The starting design is an antibody Fv, modelled against the helices and neighboring loops of an Asp23/Gls24 family envelope stress response protein from a Chloroflexota bacterium. Every structure and outcome here is computed, not measured.

Target sequence: MSEQLGTVTVAPDVIREIVRQTARAIPGVARMDTFQSPRVNRLLTARAATGIALDLDADLATIDLFIIAEPDAPMLSLGQTLQREIQRAVEDGLGMSVKQINVHIEDVADRFATTPE

Starting design: VH: DVQLQESGPSLVKPSQTLSLTCSVTGDLVSRQQWSWIRKFPGNRLEYMGYVRKSGSPNYNPSLKSRISITRDTSKNQYYLDLNSVTTEDTATYYCANLVAGYWGQGTLVTVSA VL: DIVLTQSPATLSVTPGNSVSLSCRASQSVILLLHWYQQKSHESPRLLIKYASTLNSGIPSRFSGSGSGTDFTLSINSVETEDFGMYFCQQLHLDPYTFGGGTKLEIK

Residues are numbered sequentially along each chain, not by an antibody scheme. Polar contacts gather around target D92, which forms a salt bridge with heavy-chain R52 and hydrogen bonds with heavy-chain Q33, heavy-chain Y50 and light-chain Y96. Nearby, light-chain I30, L31, L32 and Y50 cover a largely hydrophobic surface that includes target V14, I18 and L94. This design is our first baseline, meaning the best so far, on which each variant is built.

Heavy-chain Y50 hydrogen-bonds to target D92, heavy-chain V99 rests on target L94 and G95, and light-chain L32 meets target I18 and G93. Where does heavy-chain Y50->N/V99->D with light-chain L32->S stand relative to the baseline? Far behind in predicted binding, with no reliable pose. Lost packing and a new negative charge near target D92 could both contribute, but we cannot separate them.

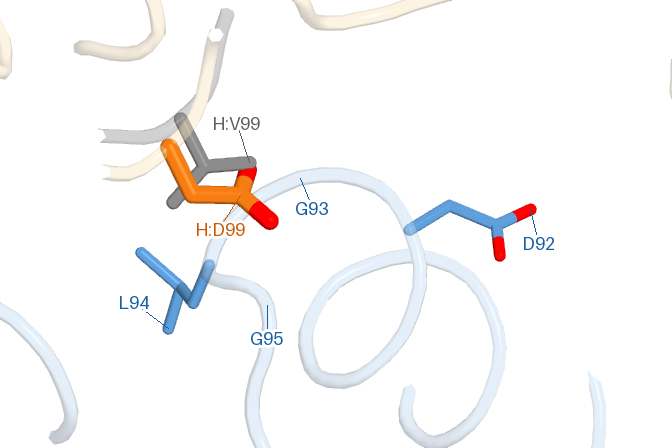
Heavy-chain V99->D is overlaid on the earlier pose beside target D92, G93, L94 and G95, with the old side chain gray, the new one orange and the target's residues blue. Dashes in these pictures mark polar contacts in a single prediction; the discussion ignores those that don't recur across predictions.

Heavy-chain Q32 grazes target G6 and T7, while heavy-chain Q33 hydrogen-bonds to the backbone of target E91 and D92. Is Q32->N/Q33->N likely to harm binding? Yes, it is predicted to, and the variant's placement is uncertain. Asparagine keeps the amide but is one carbon shorter, so it may fail to reach the target's backbone.

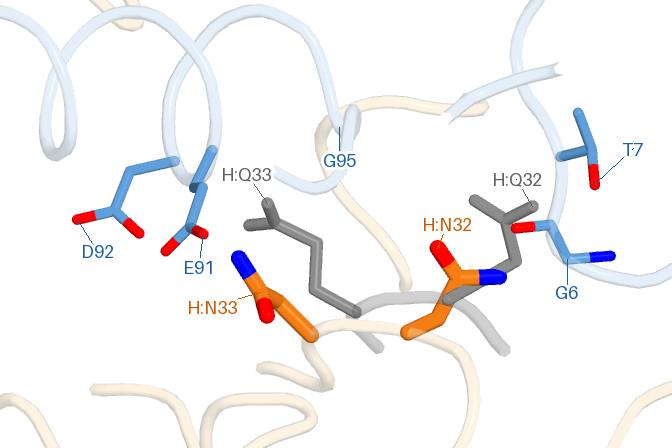
Heavy-chain Q32->N/Q33->N is shown with target G6, T7, E91, D92 and G95.

Does heavy-chain Q32->K alone, at that glancing contact with target G6 and T7, tighten or loosen the modelled complex? It loosens it. No dependable pose emerges, and so faint an original contact does little to explain why.

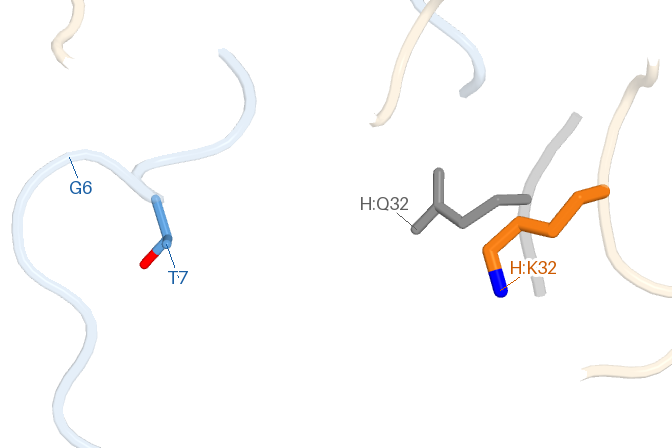
Heavy-chain Q32->K is shown with target G6 and T7.

How does heavy-chain Q32->K/V99->L stack up, given that it also enlarges the valine lying against target L94 and G95? It is predicted to trail the baseline, and its position is unresolved. Since the lysine loses ground by itself, we learn little about the leucine.

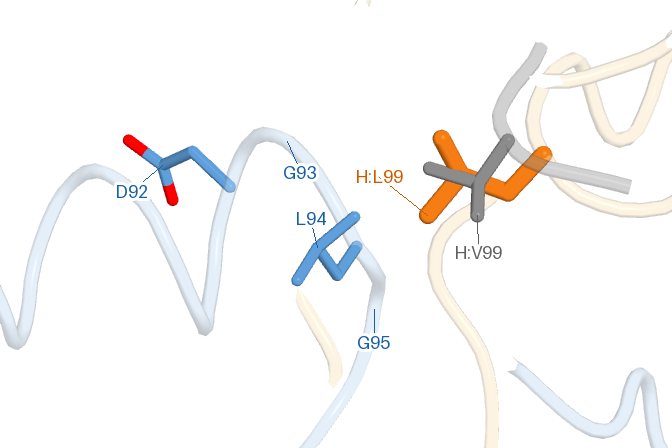
Heavy-chain V99->L is shown with target D92, G93, L94 and G95.

Now take heavy-chain L28->S with light-chain I30->G/Y96->W. The leucine has no lasting target contact, the isoleucine lies against target I18, Q21 and T22, and the tyrosine bonds to the backbone of target D92. If we need binding at least as good as the baseline's, does this variant clear the bar? No, it is predicted to fall short, without a trustworthy pose. Glycine removes a packing side chain and tryptophan lacks tyrosine's hydroxyl, either of which might matter.

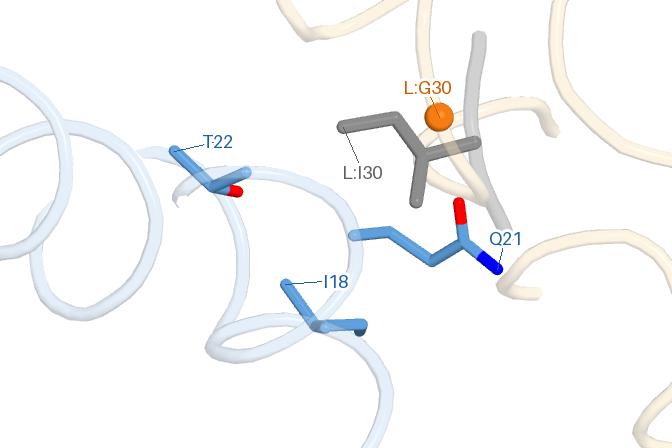
Light-chain I30->G is shown with target I18, Q21 and T22.

Consider heavy-chain L28->S/Q32->K with light-chain L32->F. Of the old residues, only the light-chain leucine sits firmly on the target, at I18 and G93. Where does this variant stand? Ahead in predicted binding, so all three changes enter the baseline. The phenylalanine keeps the leucine's contacts and adds target A89, while neither new heavy-chain residue holds a steady contact. The pose shifts, bringing light-chain L91 onto target G93, parting light-chain Y50 from target V14 and breaking the bond from heavy-chain Q33 to target E91. The ring plausibly covers the hydrophobic surface better, though no variant isolates it.

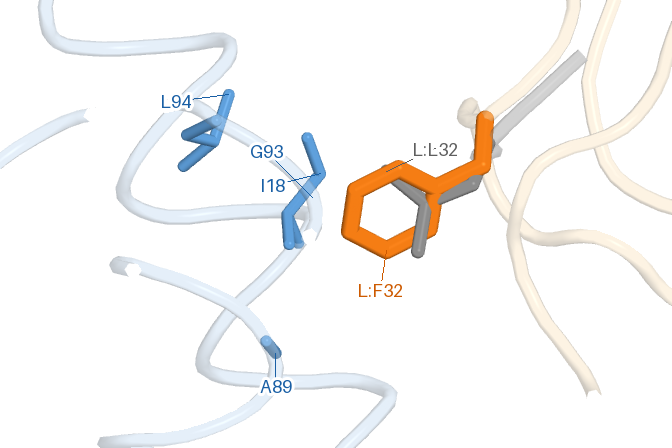
Light-chain L32->F is shown with target I18, A89, G93 and L94.

With light-chain L91 now resting on target G93, is L91->T likely to be harmful? Yes, predicted binding weakens. Threonine makes no lasting contact, probably because it is too short to span the gap.

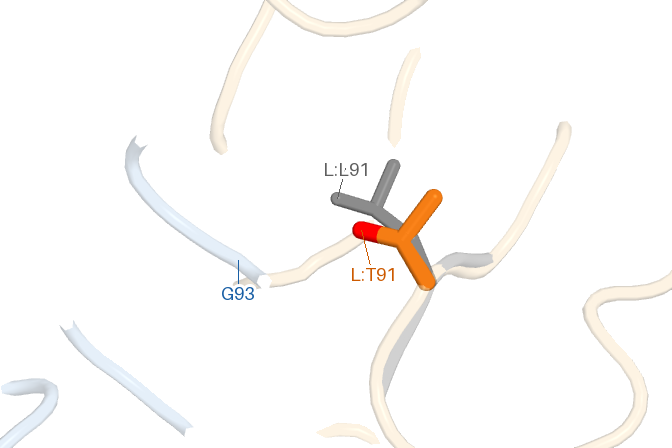
Light-chain L91->T is shown with target G93.

Does light-chain L91->N, replacing that same leucine against target G93, tighten or loosen the modelled complex? It tightens it, and the change joins the baseline. The asparagine hydrogen-bonds to the backbone of target G93, and heavy-chain Q33 regains its bond to target E91. Glycine leaves its backbone accessible, which likely suits a polar group with enough reach.

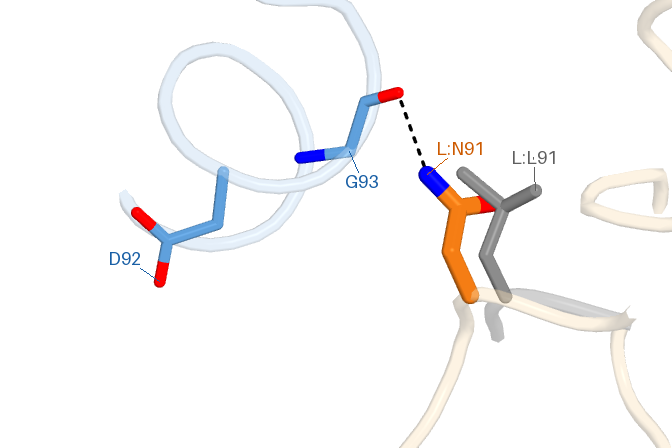
Light-chain L91->N is shown with target D92 and G93.

In this baseline, light-chain Y50 lies against target V14, I18 and L94 and hydrogen-bonds to the backbone of target G93. How does light-chain Y50->I compare? It falls behind in predicted binding. Isoleucine keeps target I18 and L94, and light-chain F32 also reaches that leucine, but the hydrogen bond and the contact with target V14 disappear. Hydrophobic character alone seems insufficient here.

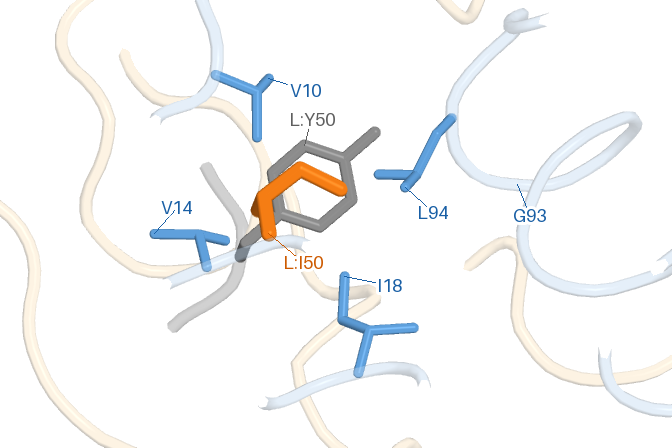
Light-chain Y50->I is shown with target V10, V14, I18, G93 and L94.

Light-chain S56->T/N91->T/Y96->D replaces a serine with no regular contact, the asparagine bonded to target G93, and a tyrosine that now only brushes target D92. Does it at least match the baseline? No, it is predicted to fall far short, and cannot be placed reliably. Threonine probably forfeits the backbone bond, and aspartate may repel target D92.

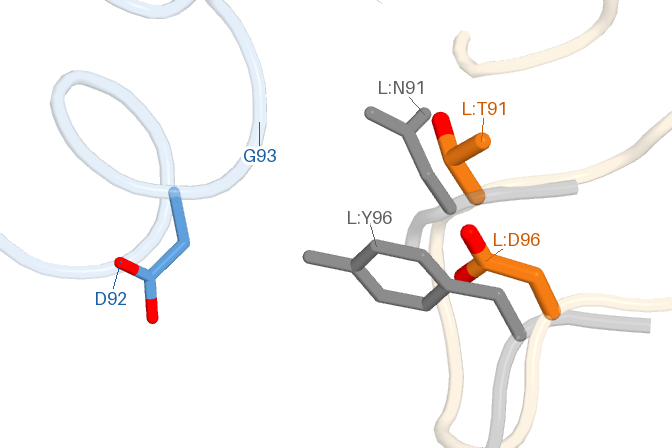
Light-chain N91->T/Y96->D is shown with target D92 and G93.

Light-chain Y50->L/S56->K/H92->D alters the tyrosine spanning the hydrophobic patch and target G93, that same free serine, and a histidine with a backbone hydrogen bond to target R88. Where does it stand? Far behind the baseline, by prediction. In a shifted pose, the leucine meets target V10, V14 and L94, the lysine skims target G6 and T7, and the aspartate hardly reaches target R88. The tyrosine's and histidine's hydrogen bonds are gone, as is that from heavy-chain Q33 to target E91, and these losses may add up.

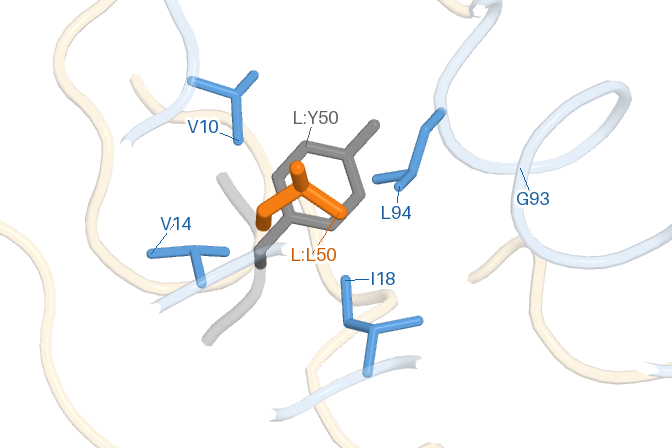
Light-chain Y50->L is shown with target V10, V14, I18, G93 and L94.

Light-chain I30 touches target Q21, and light-chain F32 covers target I18, A89 and G93. Is I30->L/F32->W likely to hurt binding? Yes, the predicted harm is large, and no convincing pose remains. Tryptophan may be too bulky for this spot, although leucine's different branching could also contribute.

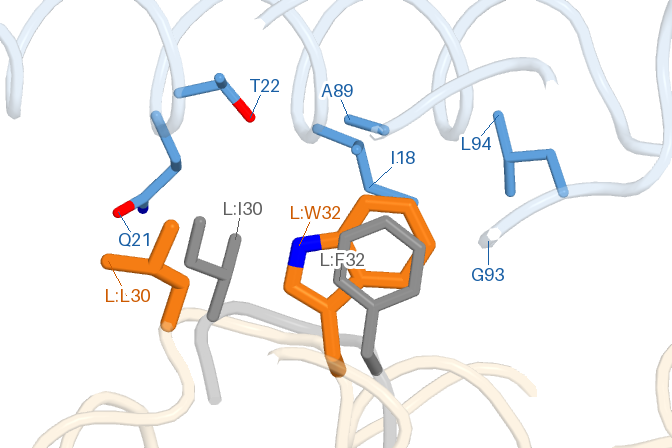
Light-chain I30->L/F32->W is shown with target I18, Q21, T22, A89, G93 and L94.

Heavy-chain R52 forms the salt bridge with target D92, whereas light-chain S56 has no stable partner. Does heavy-chain R52->S with light-chain S56->N tighten or loosen the modelled complex? It loosens it greatly. Neither new residue engages the target, heavy-chain Q33 loses its bonds to target E91 and D92, and light-chain H92 loses its bond to target R88. The salt bridge may steady this whole network, though its removal is not tested alone.

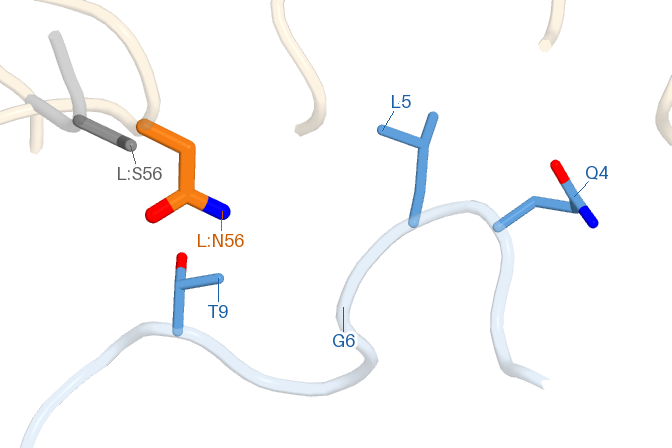
Light-chain S56->N is shown with target Q4, L5, G6 and T9.

Return to light-chain Y50, with its hold on target V14, I18, G93 and L94. How does light-chain Y50->N stack up? Far behind the baseline in predicted binding. Asparagine only grazes target I18, G93 and L94, apparently too small to supply the ring's packing or reach the hydroxyl's partner.

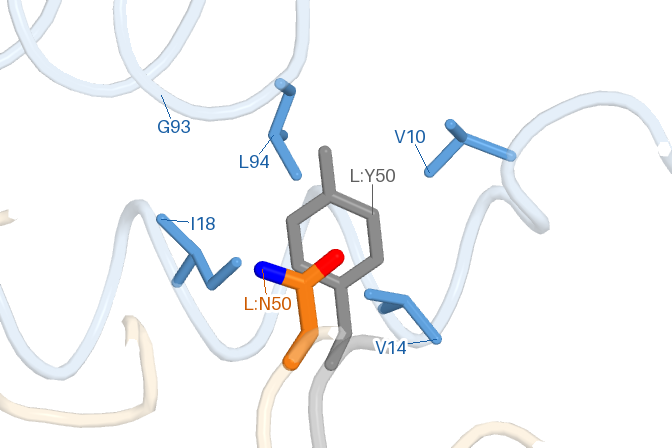
Light-chain Y50->N is shown with target V10, V14, I18, G93 and L94.

Light-chain L31 leans on target E17 and I18. Does L31->R meet the standard the baseline sets? No, its predicted binding falls short. Arginine forms a salt bridge with target E17 and touches target V14, but gives up target I18, while heavy-chain Q33 loses its bond to target E91. Charged groups must shed water to pair, so the bridge may not repay the lost contacts.

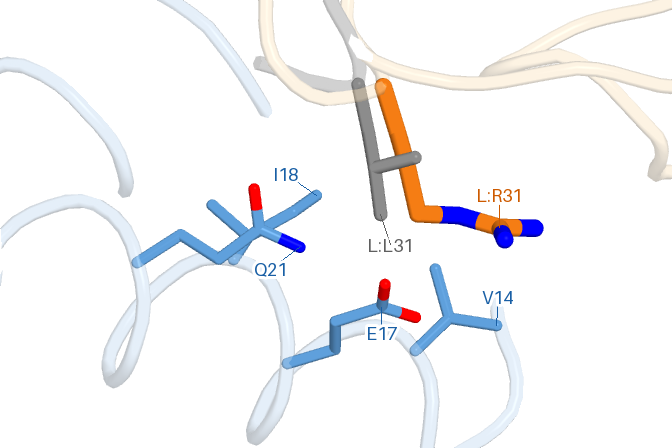
Light-chain L31->R is shown with target V14, E17, I18 and Q21.

Where does light-chain Y50->N/S56->E stand, replacing both the tyrosine on the hydrophobic patch and the unengaged serine? Far behind, the prediction says. The asparagine rests only on target V14, and the glutamate finds no steady partner. Light-chain F32 gains target L94, but that seems unable to make up for the tyrosine, whose replacement by asparagine is costly on its own.

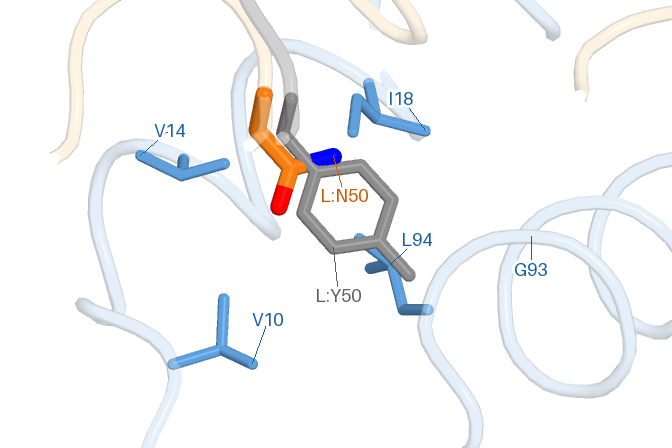
Light-chain Y50->N in this variant is shown with target V10, V14, I18, G93 and L94.

Neither heavy-chain P57 nor light-chain D94 keeps a contact with the target. Is heavy-chain P57->L with light-chain D94->S likely to be harmful? No, it is predicted to help, and both changes are kept. Neither new residue makes a steady contact, though light-chain S56 now settles against target V8. Altered loop flexibility or reduced negative charge might contribute, but the contacts do not clearly explain the gain.

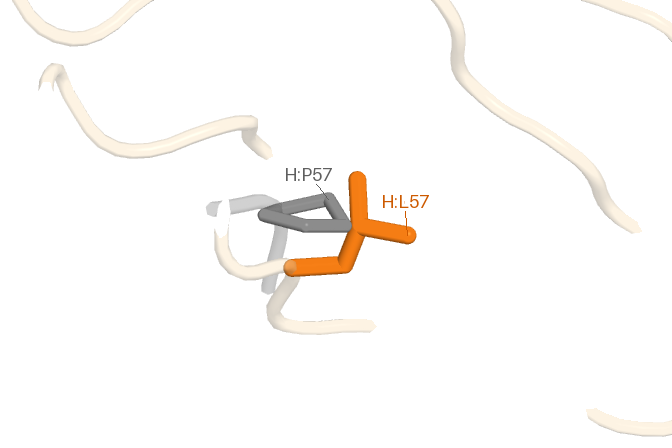
Heavy-chain P57->L is shown, with no target residue near enough to draw.

That variant is the best overall, with predicted binding far better than the start's and a confidently modelled interface. It carries heavy-chain L28->S/Q32->K/P57->L and light-chain L32->F/L91->N/D94->S.

Final design: VH: DVQLQESGPSLVKPSQTLSLTCSVTGDSVSRKQWSWIRKFPGNRLEYMGYVRKSGSLNYNPSLKSRISITRDTSKNQYYLDLNSVTTEDTATYYCANLVAGYWGQGTLVTVSA VL: DIVLTQSPATLSVTPGNSVSLSCRASQSVILFLHWYQQKSHESPRLLIKYASTLNSGIPSRFSGSGSGTDFTLSINSVETEDFGMYFCQQNHLSPYTFGGGTKLEIK

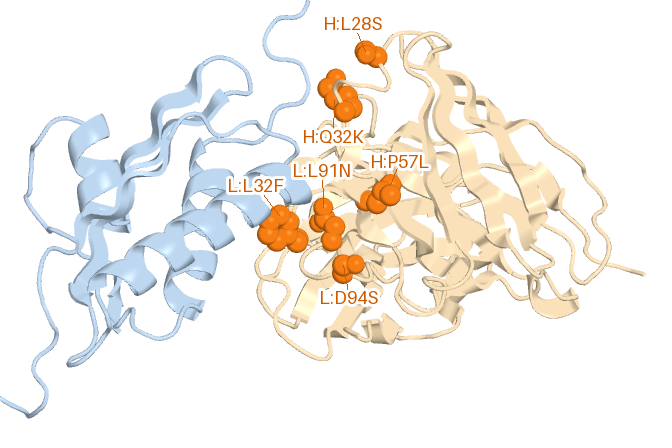
The whole final complex is shown with the target pale blue, the binder pale orange and the side chains that differ from the start as orange spheres.

So what does this target want from a binder? The predictions favor a polar network around target E91 and D92, with arginine at heavy-chain 52 for the salt bridge, and glutamine at heavy-chain 33 and tyrosine at heavy-chain 50 for hydrogen bonds. They also favor side chains that can bond to the backbone of target G93: asparagine at light-chain 91, and tyrosine at light-chain 50, whose ring packs against target L94 as well. These two preferences rest on changes tested alone.

Around target I18 and Q21, the predictions favor fitted hydrophobic side chains: leucine at light-chain 31 and, on evidence from combined changes, isoleucine at light-chain 30 and phenylalanine at light-chain 32. They argue against smaller residues at light-chain 50, threonine at light-chain 91, and trading packing for a salt bridge at light-chain 31. More tentatively, they discourage removing the arginine at heavy-chain 52, putting tryptophan at light-chain 32, or placing acidic side chains near target D92.